# An antibody Fv against a Nanohaloarchaea thioredoxin-domain protein

The target is a thioredoxin domain-containing protein from an unclassified Candidatus Nanohaloarchaea organism, possibly one domain of a longer chain. Its site consists largely of loops, with adjoining helix and strand residues, and mixes hydrophobic and acidic side chains.

Target sequence: MTHDIDDVGFSAPAVTENDIFEYEFEGEGTTVLAFFPGAFTSVCTEEMCEFRDSLSELNDLGAEVLGVSVDTPFSLNEFREQYNLNFKLVSDNRKEIIDQYNVRTDFLEMGFTGLAQRAIFIVNDGEVVYSQVMDDPENLPDLDDLREALKEFSE

Starting Fv: VH: QVQLQQPGAELVKPGASVKLSCKASGYTSIIYTMNWVKQRPGQGLEWIGNILYYIGETNYNERFKSKATLTVDTSSSTAYMQLSSLTSDDSAVYYCARLDLDRPSQFYWGQGTLVTVSA VL: EIVMTQAAPSVPVTPGESVSISCRSSKSLLYDDGKNALYWFLQRPGQSPQLLIYRASNRASGVPDRFSGSGSGTAFTLRISRVEAEDVGVYYCLQVMFGKLTFGAGTKLELK

The predicted pose of the binder on its target:
Amino acid sequence: MTHDIDDVGFSAPAVTENDIFEYEFEGEGTTVLAFFPGAFTSVCTEEMCEFRDSLSELNDLGAEVLGVSVDTPFSLNEFREQYNLNFKLVSDNRKEIIDQYNVRTDFLEMGFTGLAQRAIFIVNDGEVVYSQVMDDPENLPDLDDLREALKEFSE
Amino acid sequence: QVQLQQPGAELVKPGASVKLSCKASGYTSIIYTMNWVKQRPGQGLEWIGNILYYIGETNYNERFKSKATLTVDTSSSTAYMQLSSLTSDDSAVYYCARLDLDRPSQFYWGQGTLVTVSA
Amino acid sequence: EIVMTQAAPSVPVTPGESVSISCRSSKSLLYDDGKNALYWFLQRPGQSPQLLIYRASNRASGVPDRFSGSGSGTAFTLRISRVEAEDVGVYYCLQVMFGKLTFGAGTKLELK
């Protein structure tokens, strides 16, 4: 599944500490894409805070981190501010990125359709080289496994 | 861990209204539904409706649309259900039950409030 | 409106036996992503309902592995292997499609 993604690039609104802007992702270098179902949900908050707390370590391994959800950029900006998230959040409000990475899922318990399945990908120089896609939304990705995979590209 | 606190019992007169509370404590997200469920003595579970906590959006079982009104008070982490125009058919245990968006294995239930409608 | 049917109102069982409880939905509960919007609960006498199975086949935290769920679409089964005395109670299936919930009528598990 992960190696079926031929075109890794996308354009979408993104948020950082100082700005909401149109962001172009081309896949050069090493990037961790962290897909999550929605801002302010229980497990998503825990996951994004773990990435925040690990960011300097991940940067030392040569990776940038992008959080991706289908929330509007305004909701993502509030989420970033409330939890002091220190990496870029990408708004896939048009749901094109979740389809591109084949991580579209539903939460019909609340009547929500077309959200991002919890997943992480490493994109290295235009290619997806690693993934964890969580079948159960309660399961957090294994960040120790992610760090081990990233060491392969820091050399 | 989430805990849901409900009063044990309410005794009310026919024709009156009652407002039942369900107070959440422990770690809580803001994206969840609070569901309300009726169970008459010796009978099964009947879903009344739910409310999406932060947004306040409600869904009702059609049979309860004119009977129940669901609200939340986010400042006190409390969900409410008001039952109107009470009759003996409304005598039942009423549960609140919480479901988080991304924790489907954790469908938490309160202990229930016994409502007795008696002249 | 989705109707949930549990055809058996009660099932007698001898401790140590295995038992299956059936649940049918009037409409498919299958998501586009291959998941089913079907939950199973146990209500023991005098207690609140307890979640056993979520999304048709996943055991909730703390539920023994003798409980398993199966099925897809419109037909679902809860299987209890090696029934114990503590398993006595009423078993409910629940659909959670599109933010609206419907319980089945319940199946009472009774020891012989």
């Amino acid at each position: 599944m992960t190696h079926d993604i031929d075109d890794v690039g996308f354009s979408a609104p993104a948020v950082t500490e100082n700005d909401i802007f149109e962001y172009e992702f081309e896949g050069e270098g090493t990037t961790v894409l962290a897909f999550f179902p929605g801002a302010f949900t229980s497990v998503c908050t825990e996951e994004m805070c773990e990435f925040r707390d690990s960011l300097s370590e991940l940067n030392d391994l040569g990776a940038e981190v992008l959080g991706v959800s289908v929330d509007t950029p305004f909701s993502l900006n509030e989420f970033r501010e409330q939890y002091n998230l220190n990496f870029k959040l990408v708004s896939d409000n048009r749901k094109e990125i979740i389809d591109q990475y084949n991580v579209r899922t539903d939460f019909l318990e609340m009547g929500f359709t077309g959200l991002a399945q919890r997943a992480i990908f490493i994109v290295n120089d235009g290619e997806v080289v690693y993934s964890q896609v969580m079948d159960d939304p309660e399961n957090l990705p294994d960040l120790d496994d992610l760090r081990e995979a990233l060491k392969e590209f820091s050399e | 861990q989430v805990q849901l606190q409900q009063p044990g019992a309410e005794l009310v007169k026919p024709g009156a209204s009652v407002k039942l509370s369900c107070k959440a404590s422990g770690y809580t997200s803001i994206i969840y539904t609070m569901n309300w469920v009726k169970q008459r003595p010796g009978q099964g579970l009947e879903w009344i409706g739910n409310i999406l906590y932060y947004i306040g959006e409600t869904n009702y079982n059609e049979r309860f649309k004119s009977k129940a009104t669901l609200t939340v008070d986010t400042s006190s982490s409390t969900a409410y259900m008001q039952l109107s125009s009470l009759t003996s058919d409304d005598s039942a245990v009423y549960y609140c039950a919480r479901l988080d968006l991304d924790r489907p294995s954790q469908f938490y239930w309160g202990q229930g409030t016994l409502v007795t409608v008696s002249a | 409106e989705i109707v949930m049917t549990q055809a058996a109102p009660s099932v007698p069982v001898t401790p140590g036996e295995s038992v299956s409880i059936s649940c049918r939905s009037s409409k498919s509960l299958l998501y586009d992503d291959g998941k089913n919007a079907l939950y199973w609960f146990l209500q023991r006498p005098g207690q609140s309902p307890q979640l056993l199975i979520y999304r048709a086949s996943n055991r909730a935290s703390g539920v023994p592995d003798r409980f398993s769920g199966s099925g897809s679409g419109t037909a679902f089964t809860l299987r209890i292997s090696r029934v114990e005395a503590e398993d006595v109670g009423v078993y409910y299936c629940l659909q959670v499609m599109f933010g609206k919930l419907t319980f089945g009528a319940g199946t009472k598990l009774e020891l012989k």

Each chain is numbered sequentially, without an antibody numbering scheme. All structures and outcomes here are predicted, and none has been measured.

The heavy chain meets target F40 to E46 and the hydrophobic F107, M110 and F112, and its CDR-H3 also reaches E138. The light chain covers target T105 to E109 and D135 to P137. Each round modifies the current lead, initially the starting Fv, and is compared with it.

## CDR-H3 and the neighboring light-chain loops

Round 1 introduces heavy-chain D102N/R103K, which ranks far lower. In the current lead, D102 hydrogen-bonds to target T41 and the backbone of V43 and C44, and forms a salt bridge with R118. R103 hydrogen-bonds to target S42 and pairs with E46. Asparagine removes a charge, while lysine keeps one but offers fewer hydrogen-bond donors. The variant has no reliable pose, and either substitution could be responsible.

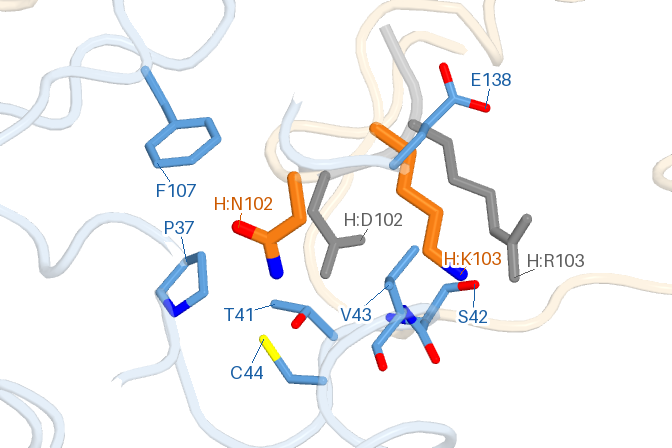
Heavy-chain D102N/R103K overlaid on the earlier pose near target T41, S42, V43 and C44, with old side chains gray, new ones orange and target residues blue. Throughout, dashed lines are the polar contacts of just the one model drawn; some don't hold up in repeat predictions, and the text doesn't count them.

Heavy-chain S105R with light-chain Y39P, in round 2, is expected to reduce affinity sharply. S105 hydrogen-bonds to target E138 through both backbone and side chain, and Y39, in CDR-L1, hydrogen-bonds to target E109. Arginine may be too long for its place, and proline lacks the hydroxyl and could distort the chain. With no dependable placement of the variant, both remain conjectures.

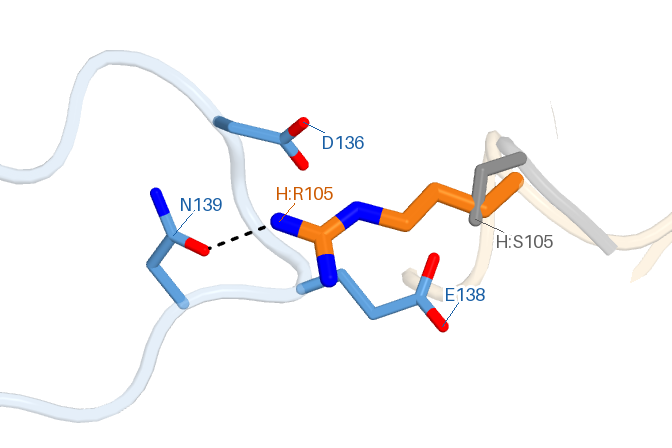
Heavy-chain S105R beside target D136, E138 and N139.

In round 3, light-chain G99W ranks much lower. This CDR-L3 glycine forms a backbone-to-backbone hydrogen bond with target L108. No convincing complex emerges with tryptophan, suggesting that a large ring cannot fit where the two main chains meet.

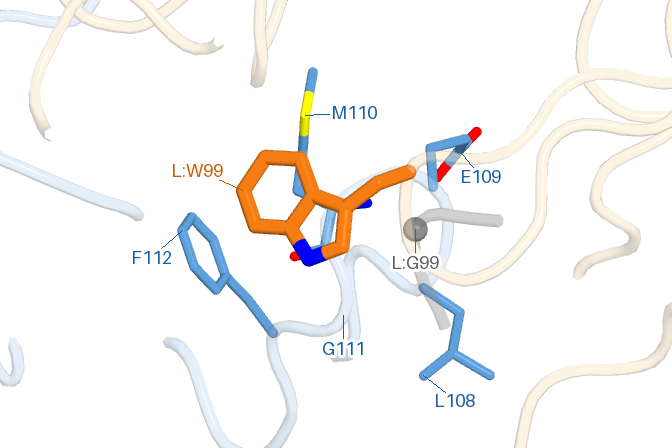
Light-chain G99W beside target L108, E109, M110 and F112.

## CDR-H1 at target F40 and T41

Round 4 makes heavy-chain I31L, and the design ranks far below the current lead. I31 rests against target F40 and T41, whereas the leucine variant cannot be placed reliably. The two side chains are equal in size, so shape may matter: isoleucine branches next to the backbone, and leucine one carbon farther out.

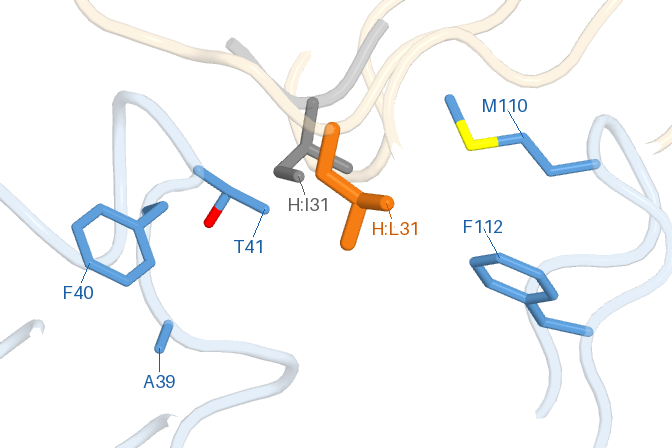
Heavy-chain I31L near target F40, T41 and F112.

## CDR-H3 at target T41 to C44

Heavy-chain D102E with light-chain Y39M, in round 5, is expected to reduce affinity greatly. Glutamate keeps the charge of D102, but its extra carbon may push the carboxylate out of register with the target backbone. Methionine cannot reproduce the hydrogen bond from Y39 to target E109. The pose is uncertain, and the two effects cannot be separated.

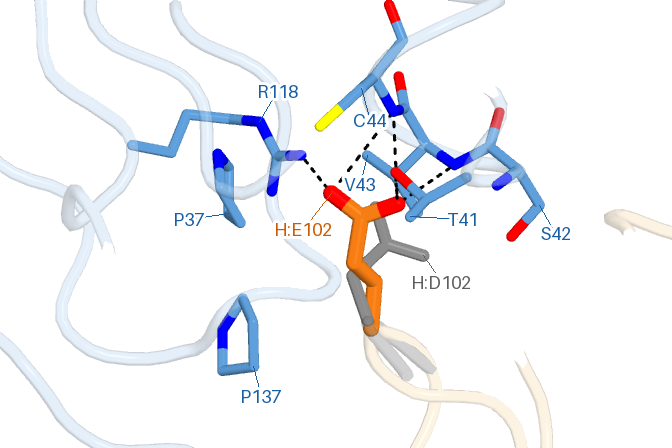
Heavy-chain D102E near target T41, V43, C44 and R118.

Round 6 tests heavy-chain D102L alone, and it ranks far lower. Leucine resembles aspartate in outline but can neither accept hydrogen bonds nor pair with target R118. No trustworthy pose remains, which suggests that this position depends on its polar interactions.

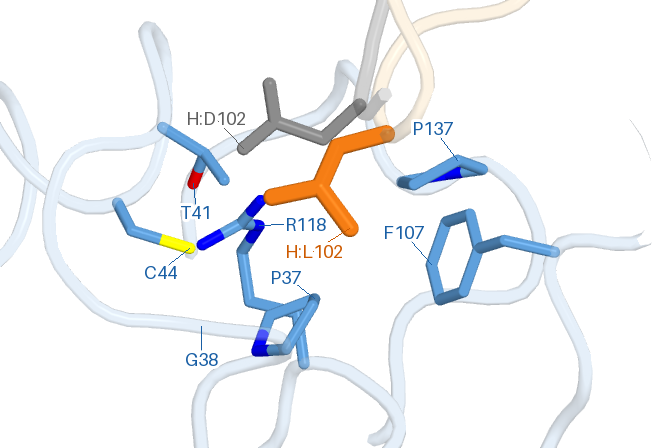
Heavy-chain D102L overlaid on the earlier pose near target T41, C44 and R118.

For round 7's heavy-chain Y27Q/D102T, the expected reduction in affinity is large. Glutamine removes the CDR-H1 ring that lies against target S42. Threonine is polar but neutral, and probably cannot replace the network around D102. The complex is again unresolved, leaving each substitution's share unknown.

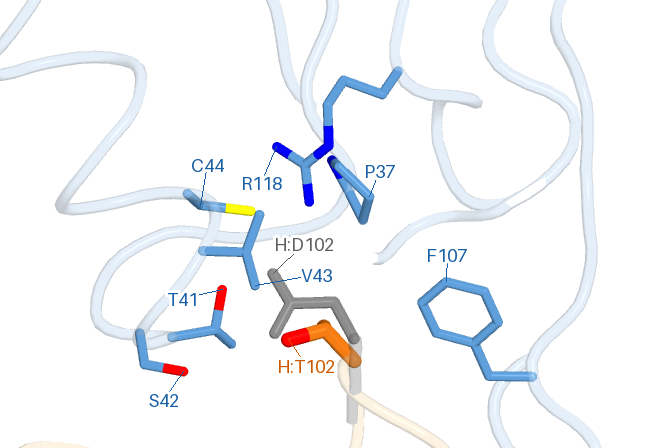
Heavy-chain D102T near target T41, V43, C44 and R118.

## CDR-L3 at target E109

Round 8 brings light-chain V96L, which ranks higher and becomes the current lead. Valine touches target E109 and shares a backbone hydrogen bond with it. Leucine keeps the packing, but the hydrogen bond no longer appears. The longer side chain may fit this space better, although the contacts alone do not explain the gain.

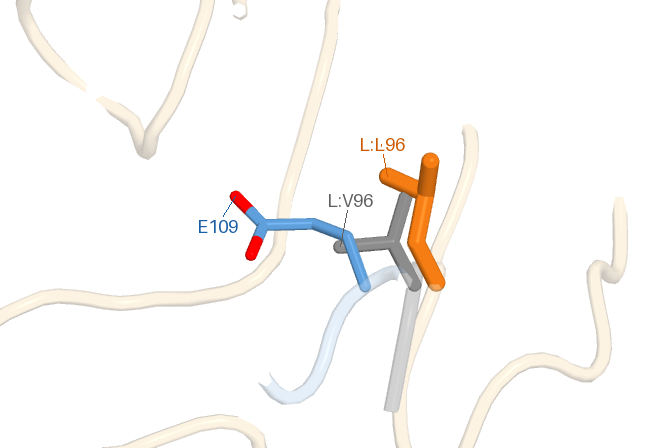
Light-chain V96L beside target E109.

## CDR-H2 and CDR-H3 across the site

Heavy-chain L52T/L101K, in round 9, ranks far lower. L52, in CDR-H2, leans on target F112, while L101 nestles among T41, F107, M110, F112 and L115. Threonine offers less nonpolar surface, and lysine would bring a charge into a hydrophobic patch. Either could explain why the variant has no credible pose.

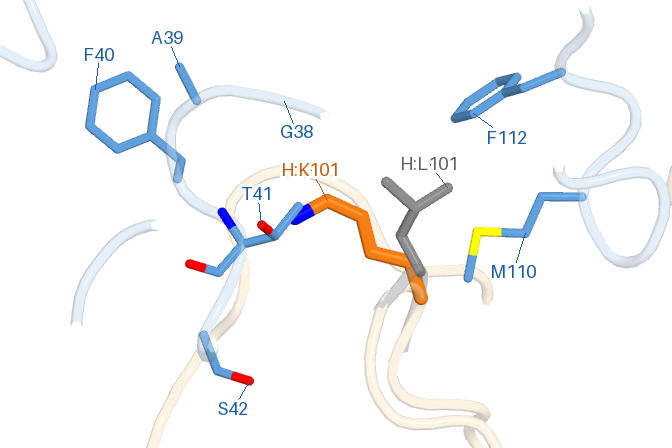
Heavy-chain L101K overlaid on the earlier pose near target T41, M110 and F112.

Round 10 combines heavy-chain D102A with light-chain K35R and is expected to reduce affinity severely. Alanine strips away the carboxylate, whose backbone partners in the current lead include target S42. Arginine changes the CDR-L1 side chain that hydrogen-bonds to the backbone of target D135. The variant cannot be positioned reliably. Round 6 makes the lost aspartate a plausible cause, but K35R is not tested separately.

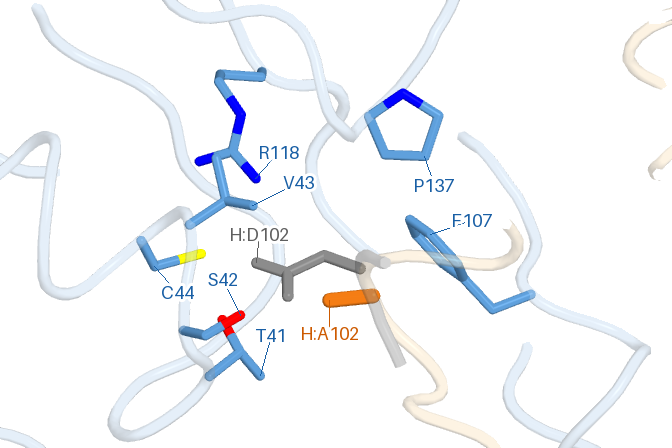
Heavy-chain D102A overlaid on the earlier pose near target T41, S42, C44 and R118.

In round 11, heavy-chain S105T ranks lower. Threonine preserves serine's hydrogen bonds to target E138 and adds packing against it. Elsewhere, light-chain D33 gains contact with target T105, while heavy-chain S29 loses contact with T41. The extra methyl may shift the Fv unfavorably, so added contact need not mean a better design.

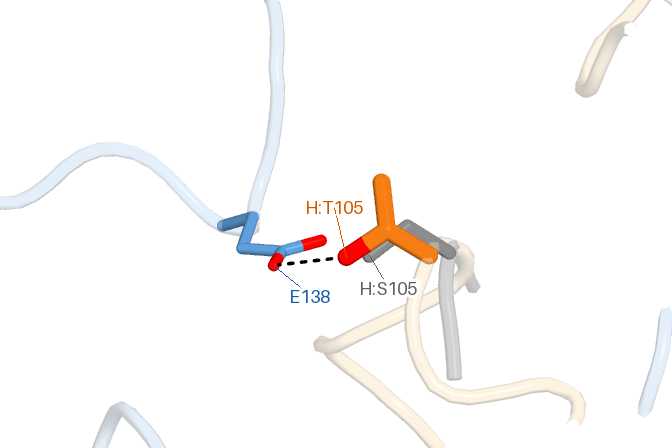
Heavy-chain S105T beside target E138.

## The target surface around M110 and F112

Round 12 pairs heavy-chain L101V with light-chain G99I, and the result ranks much lower. Valine may be too short to span the hydrophobic patch that L101 fills. Isoleucine may crowd the backbone bond between G99 and target L108, as suspected for tryptophan. No firm pose is available to distinguish these possibilities.

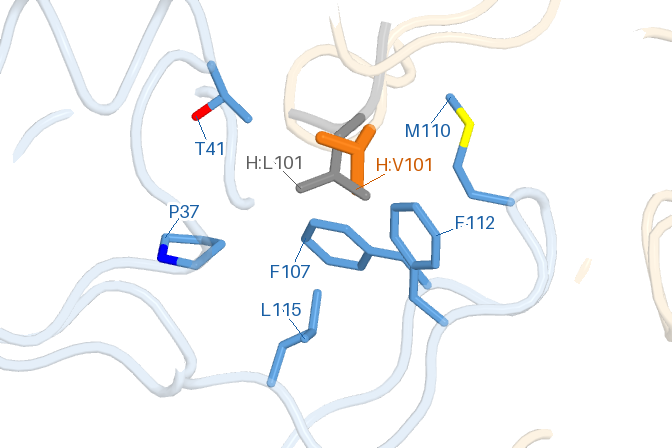
Heavy-chain L101V among target T41, F107, M110, F112 and L115.

Heavy-chain I31V with light-chain G99A, in round 13, is expected to enhance affinity, and both join V96L in the current lead. V31 gives up contact with target F40 but stays against T41, retaining the early branch that leucine lacks. A99 keeps the backbone bond to target L108 and adds packing on M110, suggesting room for a methyl group. Light-chain D33 also gains a hydrogen bond to the backbone of target D106. Neither substitution can be credited alone.

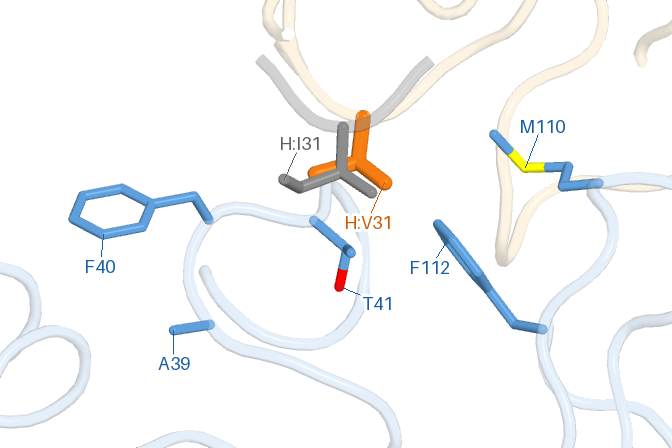
Heavy-chain I31V near target F40, T41 and F112.

Round 14 introduces heavy-chain I55Y with light-chain D33E. It ranks higher, and both are carried forward. I55, in CDR-H2, has no persistent target contact, whereas tyrosine reaches F112. Conversely, E33 loses the hydrogen bonds that aspartate makes to target T105 and the D106 backbone.

The surrounding interface also adjusts. Heavy-chain S29 and I30 gain hydrogen bonds to the target F40 backbone, and V31 reaches F112. Heavy-chain L99 and P104 lose contact with target E109 and P137, respectively, and light-chain Y31 loses a bond to the E109 backbone. Fuller coverage of F112 and F40 may outweigh these losses, but the contribution of each substitution is unknown.

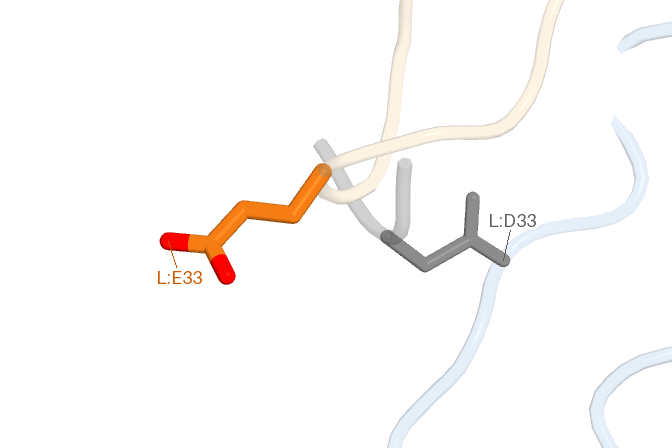
Light-chain D33E, with the old binder overlaid on the new pose and no target residue close enough to draw.

## CDR-L1 at target D106 to E109

In round 15, light-chain Y31R ranks far lower. Tyrosine lies across target D106, L108 and E109, hydrogen-bonding to E109 and the L108 backbone. Arginine forms a salt bridge with D106 and still touches L108, but loses those hydrogen bonds. Light-chain D32 and K35 lose their bonds to target T105, and heavy-chain L99 trades M110 for E109. Although light-chain Y39 regains a bond to E109, the new interactions apparently cannot replace the ring and its hydroxyl.

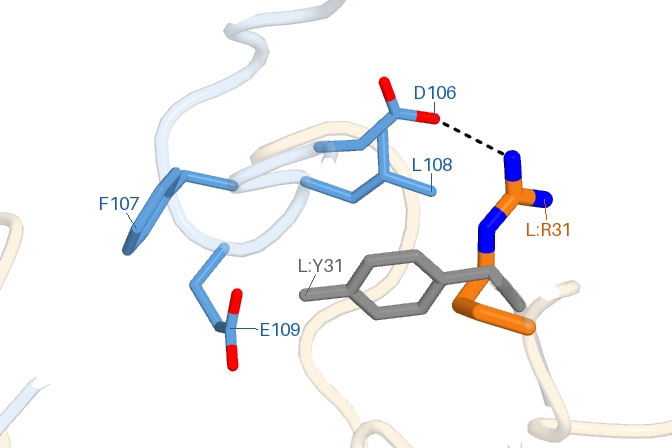
Light-chain Y31R beside target D106, L108 and E109.

## What the interface favors

The best design comes from round 14 and carries heavy-chain I31V/I55Y and light-chain D33E/V96L/G99A. It ranks far higher than the start, with a confidently predicted interface.

Final Fv: VH: QVQLQQPGAELVKPGASVKLSCKASGYTSIVYTMNWVKQRPGQGLEWIGNILYYYGETNYNERFKSKATLTVDTSSSTAYMQLSSLTSDDSAVYYCARLDLDRPSQFYWGQGTLVTVSA VL: EIVMTQAAPSVPVTPGESVSISCRSSKSLLYDEGKNALYWFLQRPGQSPQLLIYRASNRASGVPDRFSGSGSGTAFTLRISRVEAEDVGVYYCLQLMFAKLTFGAGTKLELK

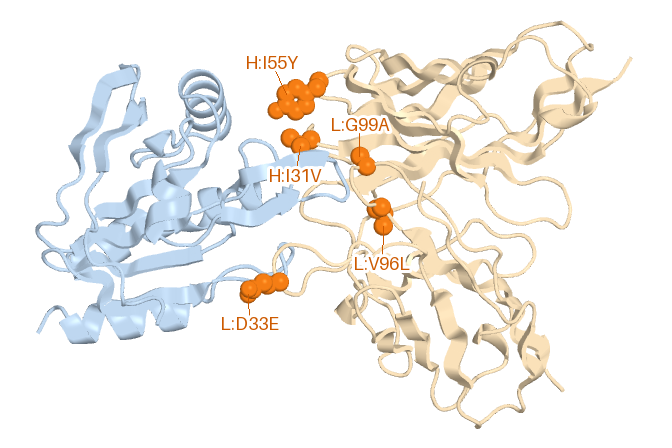
The whole final complex, with the target pale blue, the binder pale orange and side chains that differ from the start as orange spheres.

The predictions favor an aspartate at heavy-chain 102, where it meets target T41 to C44 and R118. Every variant replacing it ranks far lower, though only D102L isolates the position. Beside it, the favored design keeps R103 paired with target E46 and a small serine at 105 against E138.

For the hydrophobic patch around target M110 and F112, the predictions favor heavy-chain L101, supported by L52, Y55 and a β-branched residue at 31. Along target L108 and E109, they favor light-chain Y31 and L96, with glycine or alanine at 99 preserving the backbone pairing.

The substitutions to avoid are bulky residues at light-chain 99, leucine at heavy-chain 31, threonine at heavy-chain 105 and, probably, a charge at heavy-chain 101. Despite the site's acidity, the predictions also disfavor trading light-chain Y31 for a salt bridge.